Client: The target is a Roadblock/LAMTOR2 domain-containing protein from a Planctomycetota bacterium: MERILIDLNQVAGVKGSMVVTKEGVVVAEALGPDLETESVAAVSSHVIQVAERALESLGRSAFEQFTMTSAHGRMVFVNLDVGYLVVITKMEMRLEQVAIEVESAARKIRGMGKRI

My starting antibody Fv is: VH: QVQLVQSGAEVKKPGSSVKVSCKASGGDFGENFYGWVRQAPGQGLEWVGSVFPYFNSANYARKFQGRVTITADKSSNIAYMELTSLRFEDTAVYYCARVTTLNKSGSFGKKFLTMDVWGQGTTVTVSS VL: QSALTQPPSASGSPGQSVTISCTGTYNDIGSRTSVSWYQQHAGKVPKLMIFEDSNRPSGVPDRFSGSKSGNTASLTVSGLQAEDEADYYCSSSGRASSPTVFGGGTKLTVL

A model of the two together, with the target as the first chain:
């Protein structure tokens, strides 16, 4: 797990990544020095719960992935079934590259869950 | 009502390895952390590490880094701790514990993990 | 060496109150960490008595209370009973990827 997150963070434009449970408890993290684990986990848990509730009210599908974009960067949320991958990127990272790198990391993490 | 049942006592020689098992009954094995705590004779509790079984993702106390491997098997609901290069000072009772959040009504990002259910312990004796 | 400092012993008479302290650095005991207390009778497994600084699990009597101020956590046992004679350990943990640390333990004697 941690190696996958470390490798993801070496991609230009990625600021940090983590895997959390549905309750927002950290399973693994590779956050940069500018990102505080407690704060990122708290924000991620809140955003995820709001997103899941909103989709439930519209037709019951859990999200697969979504991205929040601000002037300061992006947060990408990927549903892993029992938890979520959270990736934080700089605004300068191209959306196509974000999608490719996040999908690659998510596929590796999902493979870890299925092996057991 | 989760119960944790550990494997039996072990007697090992210095330089060998031991693998202790912890079988969980009931509850959500894949979605809780499982921790390992040891207690040498007449001594206090010492953290070894934990695993999140769904991903088989483990973390270790610095003291044990490089000598311990903590794993889980979701299909059997068993967590394992393997300690290598055993020394006389590794003689202890090794406990597994379920590590979970008990405050279900807590604010977002304010939930902390606690060892709420403990196994019966496994005595590991290292002697020549 | 324990990361958290507890007195090695404490004592009280039946019916009295006893407080056990647990002191660490800011990184071990503070706003980003959670303190738990465990009771261990001789030859028995540890039992959770307090979690998240002051919360009691179901089945733990309300004469056990916990608090945290600055870098010190406290377990108070009021209305002391003979069955309270045990070793008591504090522990501190952050979120899951942080290691858990324990105090050295306090032997509580009921006189």
């Amino acid at each position: 797990m941690e190696r996958i997150l470390i490798d993801l963070n070496q991609v230009a434009g990625v600021k940090g990544s983590m895997v959390v449970t549905k309750e927002g408890v950290v399973v693994a993290e590779a956050l940069g020095p500018d990102l505080e684990t407690e704060s990122v986990a708290a924000v991620s848990s809140h955003v995820i719960q709001v997103a899941e509730r909103a989709l439930e009210s519209l037709g019951r599908s859990a999200f697969e992935q979504f991205t929040m974009t601000s002037a300061h960067g992006r947060m990408v949320f990927v549903n892993l079934d029992v938890g979520y991958l959270v990736v934080i990127t700089k605004m300068e990272m191209r959306l196509e590259q974000v999608a490719i790198e996040v999908e690659s990391a998510a596929r590796k993490i999902r493979g870890m869950g299925k092996r057991i | 009502q989760v119960q944790l049942v550990q494997s039996g006592a072990e007697v090992k020689k210095p330089g060998s390895s031991v693998k202790v098992s912890c079988k969980a009954s009931g509850g959500d094995f894949g979605e809780n952390f499982y921790g390992w705590v040891r207690q040498a004779p007449g001594q206090g509790l010492e953290w070894v590490g934990s695993v999140f079984p769904y991903f088989n993702s483990a973390n270790y106390a610095r003291k044990f880094q490089g000598r311990v491997t903590i794993t889980a098997d979701k299909s059997s609901n068993i967590a394992y701790m393997e300690l290598t290069s055993l020394r006389f000072e590794d003689t202890a009772v090794y406990y597994c514990a379920r590590v979970t959040t008990l405050n279900k009504s807590g604010s977002f990002g304010k939930k902390f993990l606690t060892m709420d259910v403990w196994g019966q312990g496994t005595t590991v004796t290292v002697s020549s | 060496q324990s990361a958290l400092t507890q007195p090695p012993s404490a004592s009280g008479s039946p019916g009295q109150s006893v407080t056990i302290s647990c002191t660490g650095t800011y990184n071990d005991i503070g706003s980003r960490t959670s303190v738990s207390w465990y009771q261990q009778h001789a030859g028995k497994v540890p039992k959770l008595m307090i979690f998240e600084d002051s919360n009691r699990p179901s089945g733990v009597p309300d004469r056990f209370s916990g608090s945290k101020s600055g870098n010190t956590a406290s377990l108070t046992v009021s209305g002391l009973q003979a069955e309270d004679e045990a070793d008591y350990y504090c522990s501190s943990s952050g979120r899951a990827s942080s290691p858990t640390v324990f105090g050295g333990g306090t032997k509580l004697t009921v006189l």

What does the site look like?

Consultant: Numbering is sequential along each chain, with HC for heavy, LC for light and no prefix for the target. HC F33, F52 and L113 cover T21, V25 and V27, while HC Y54 and F55 meet a largely hydrophobic patch around V82. HC F108 rests against helical H46, and LC R32 and R95 face acidic E36 and E38. All structures and binding outcomes here are computed, with no experiment behind them.

Client: Would the Fv bind better or worse after HC F108P+K111T?

Consultant: Better, by prediction, so this mutant becomes the working design. In CDR-H3, proline keeps the phenylalanine's contact with H46 and may stiffen the loop. The threonine grazes V25 where the lysine grazed E23, and HC E31 gains contact with V82. Neither substitution can be credited alone.

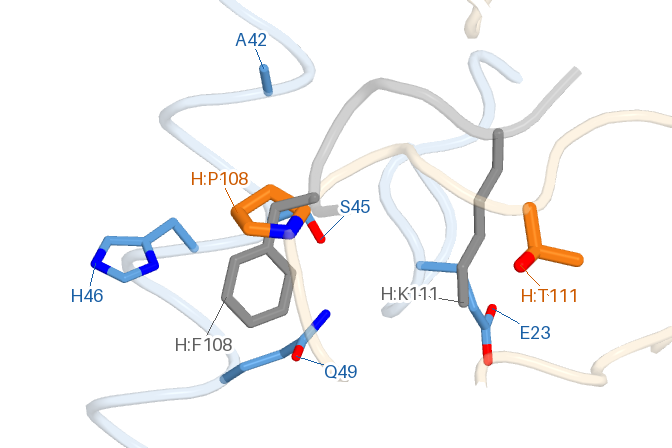
HC F108P+K111T near E23, S45 and H46, with old side chains gray, new ones orange and target residues blue. These views use one predicted model apiece and draw its polar contacts as dashes; the text counts only contacts that most of the models share.

Client: In what direction, if any, would HC S107D+G109S plus LC A96G move binding?

Consultant: Upward, in the model, and all three are carried forward. Their own contacts explain little: HC 107 has no steady partner either way, HC 109 shifts a light touch from S45 to A42, and LC 96 gives up a backbone hydrogen bond to E38. The benefit may be indirect, since HC Y54 now hydrogen-bonds to D81 and HC F55 reaches V19.

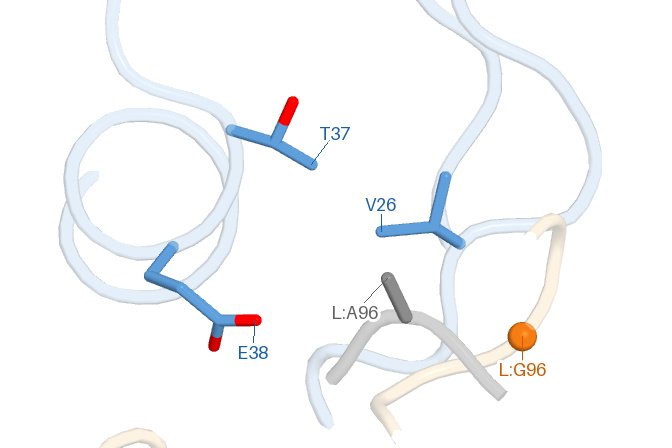
LC A96G beside V26, T37 and E38.

Client: Is HC F52K+S57W enhancing, neutral or detrimental?

Consultant: Strongly detrimental to predicted binding, with no reliable pose left. In CDR-H2, HC F52 lies against T21, V27 and V82, and HC S57 against M1. A charge in that greasy spot or a bulky tryptophan nearby could be responsible.

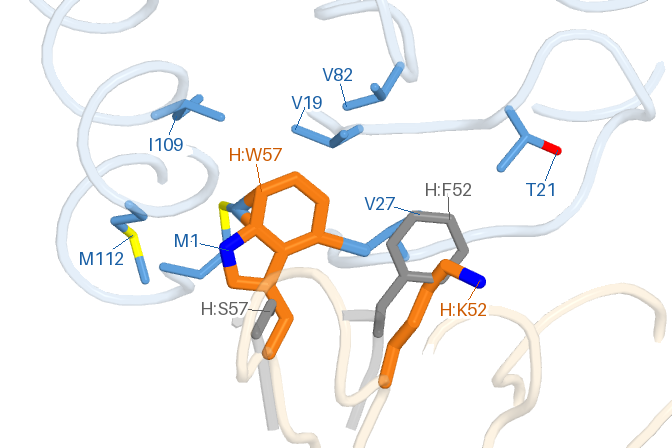
HC F52K+S57W with M1, T21, V27 and V82.

Client: With HC E31S plus LC R95S, does the Fv hold on any differently?

Consultant: Yes, its predicted hold is far weaker. LC R95, in CDR-L3, hydrogen-bonds to the G24 and V26 backbones and lies along E38 and A41. Serine only skims that surface, probably for lack of reach. HC 31 also loosens its contact with V82, so the blame may be shared.

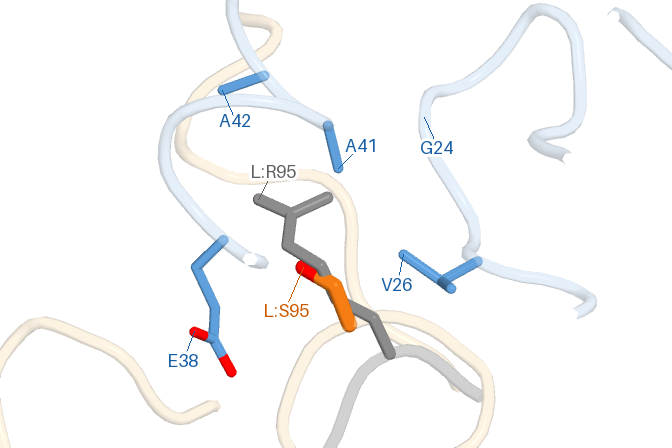
LC R95S with G24, V26, E38 and A41.

Client: Would HC S109N+T111I help or hurt?

Consultant: Hurt, the prediction says. In the working design, HC T111 hydrogen-bonds to the E23 backbone and nestles against G24 and V25. Isoleucine has no hydroxyl and keeps only a contact with E23, a plausible cause. HC 109 just brushes A42 either way.

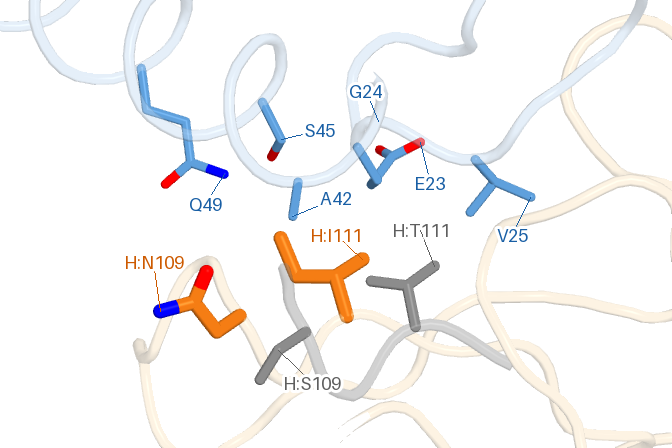
HC S109N+T111I near E23, G24, V25 and A42.

Client: True or false: HC G106E+T111N makes a weaker binder.

Consultant: False; predicted binding hardly shifts, and the working design stays. Asparagine preserves the hydrogen bond to the E23 backbone, suggesting that another small polar residue can serve there. The glutamate forms a salt bridge with R53 where glycine merely skimmed Q49, but lost LC R95 contacts with V26 and A41 may offset it.

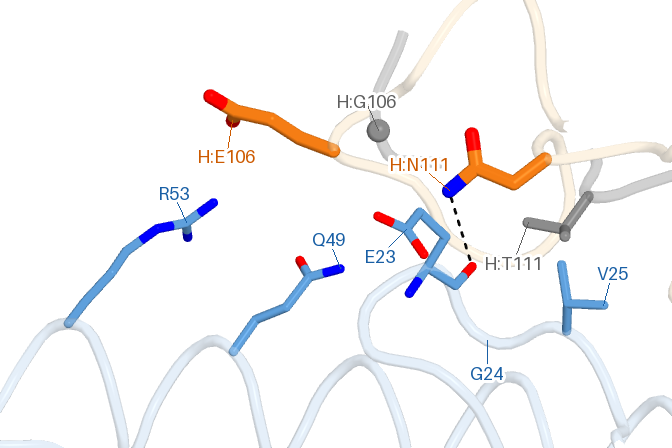
HC G106E+T111N with E23, Q49 and R53.

Client: Is binding better or worse after HC F52L+G106I+T111V?

Consultant: Far worse, as modelled. Leucine keeps V27 but loses the ring's contacts with T21 and V82. Valine is shaped like threonine but lacks its hydroxyl, and the E23 hydrogen bond disappears. Isoleucine, like the glycine before it, hardly meets Q49. Either loss, or both, could matter.

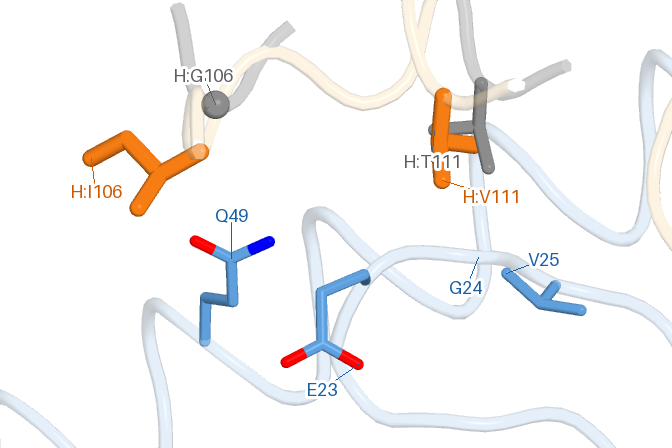
HC G106I+T111V with E23, G24, V25 and Q49.

Client: Which way, if any, would HC S57R plus LC G96Y move binding?

Consultant: Sharply downward in the prediction, despite new contacts. The arginine leaves M1 for V27 and a salt bridge with E2, and the tyrosine leans on E38. However, LC R95 loses its hydrogen bond to G24 and HC T111 slips off that residue, so the added bulk may displace the loops.

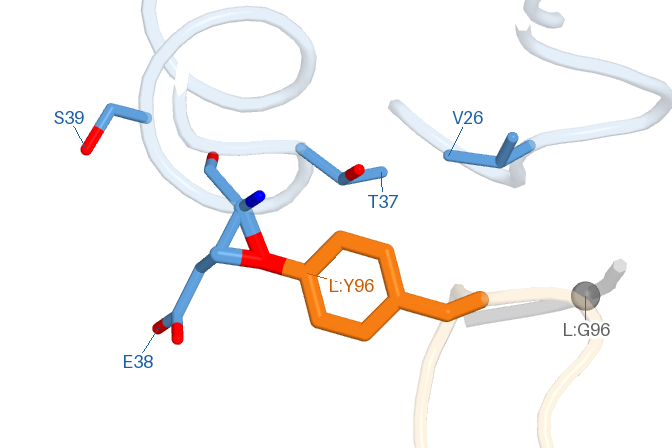
LC G96Y near V26, E38 and S39.

Client: How would you classify HC S57A plus LC S93H?

Consultant: Detrimental to computed affinity. Alanine loses the serine's contact with M1, and HC F55 comes away from V19 and G83. LC 93 has no stable partner before or after, so any effect there is presumably indirect.

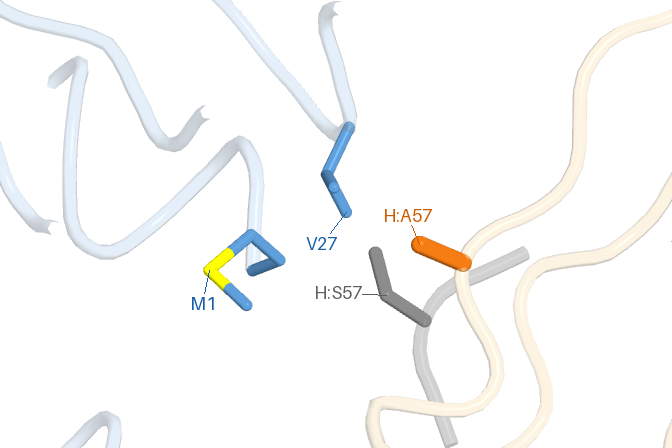
HC S57A with M1 and V27.

Client: If we swap in HC T101P+T111G, does the grip change?

Consultant: Yes, it is expected to loosen. Proline adds contact with E23 and firms up a faint one with V25, but glycine loses everything HC T111 provides. That again points to the hydrogen bond with E23.

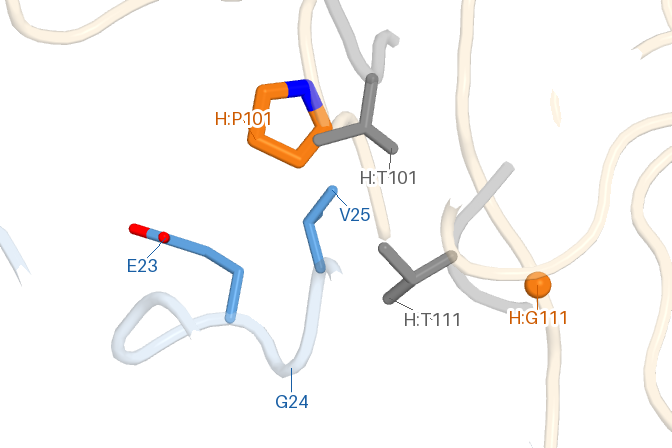
HC T101P+T111G with E23, G24 and V25.

Client: Does HC L113F plus LC R95E help or hurt?

Consultant: It hurts predicted binding badly. Phenylalanine sits against V25 just as leucine does. The glutamate loses the hydrogen bonds to G24 and V26 and puts a negative charge beside E38, making it the likelier culprit.

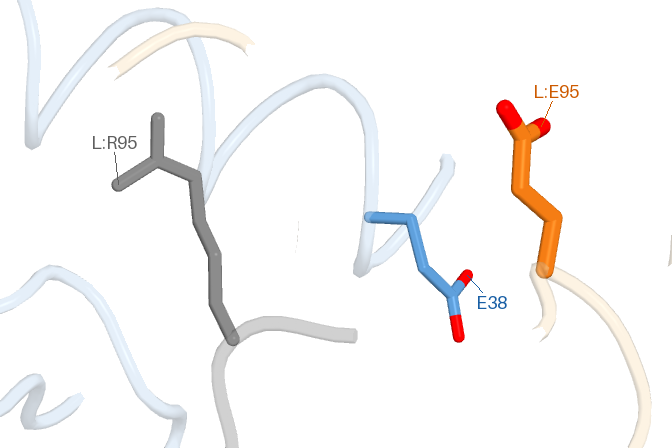
LC R95E beside E38, with the old binder laid onto the new pose.

Client: True or false: HC F52Y+S109G plus LC G96S weakens binding.

Consultant: True, according to the model. Tyrosine keeps the contacts with T21, V27 and V82, and the other two positions still only graze A42 and V26, so the local contacts don't explain it. Nearby, HC F55 loses V19 and G83, perhaps reflecting a shift in CDR-H2.

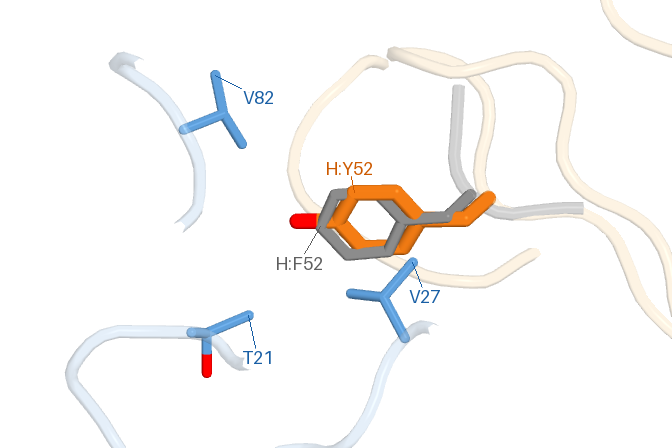
HC F52Y with T21, V27 and V82.

Client: Would it bind better or worse after LC G94R+S98P?

Consultant: Better, as predicted, and this becomes the working design. Neither old residue has a steady target contact. The arginine now forms a salt bridge with E38, a natural match for this acidic patch, while the proline stays off the target and may shape CDR-L3. HC G106 also gains a backbone hydrogen bond to Q49. The salt bridge is the likeliest contributor, though no mutant isolates it.

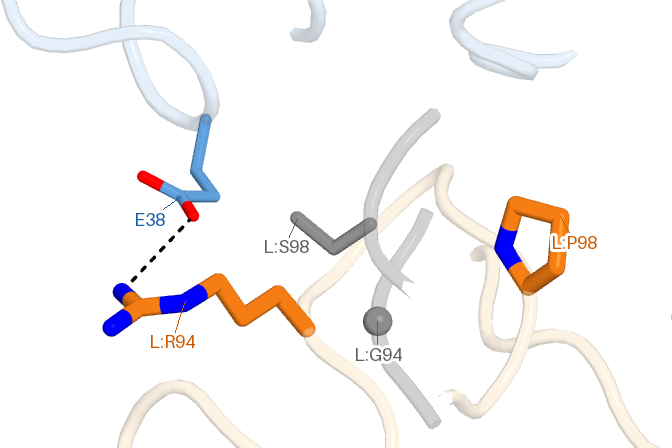
LC G94R+S98P with E38.

Client: In what direction would HC E31T+T114V plus LC N55G move binding?

Consultant: None; predicted binding stays put, and so does the working design. Threonine meets V82 as glutamate does, suggesting that this contact needs no charge. The other two positions make no lasting contact before or after.

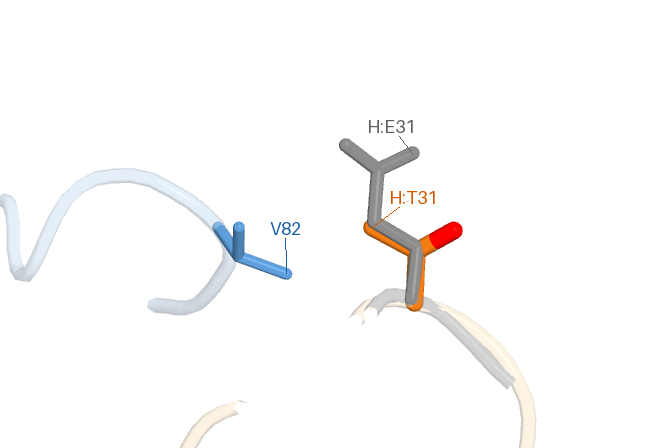
HC E31T beside V82.

Client: Which design is best overall?

Consultant: The one carrying HC S107D+F108P+G109S+K111T and LC G94R+A96G+S98P. It has a confidently modelled interface and is predicted to bind far better than the start: VH: QVQLVQSGAEVKKPGSSVKVSCKASGGDFGENFYGWVRQAPGQGLEWVGSVFPYFNSANYARKFQGRVTITADKSSNIAYMELTSLRFEDTAVYYCARVTTLNKSGDPSKTFLTMDVWGQGTTVTVSS VL: QSALTQPPSASGSPGQSVTISCTGTYNDIGSRTSVSWYQQHAGKVPKLMIFEDSNRPSGVPDRFSGSKSGNTASLTVSGLQAEDEADYYCSSSRRGSPPTVFGGGTKLTVL

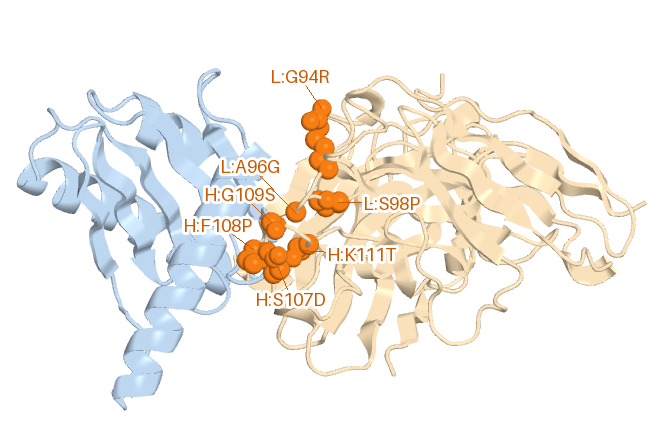
The final complex, with the target pale blue, the binder pale orange and side chains that differ from the start as orange spheres.

Client: So what does this target want from a binder?

Consultant: The predictions favor aromatic and hydrophobic side chains on its greasy surface: HC F33 and L113 at V25, HC F52 at V27 and V82, and HC F55 among M1, V19, L80 and I109, with HC Y54 hydrogen-bonding to D81. They favor a small hydrogen-bond donor at HC 111 for the E23 backbone, and HC D107 and P108 against the H46 helix. Acidic E36 and E38 suit arginines at LC 32, 94 and 95, with glycine at LC 96 meeting the V26 backbone.

Avoid replacing HC F52, HC S57 or LC R95, enlarging LC G96, or removing the donor at HC 111. Every mutant that does so is predicted to bind worse, though each carries several substitutions, so these rules are inferences.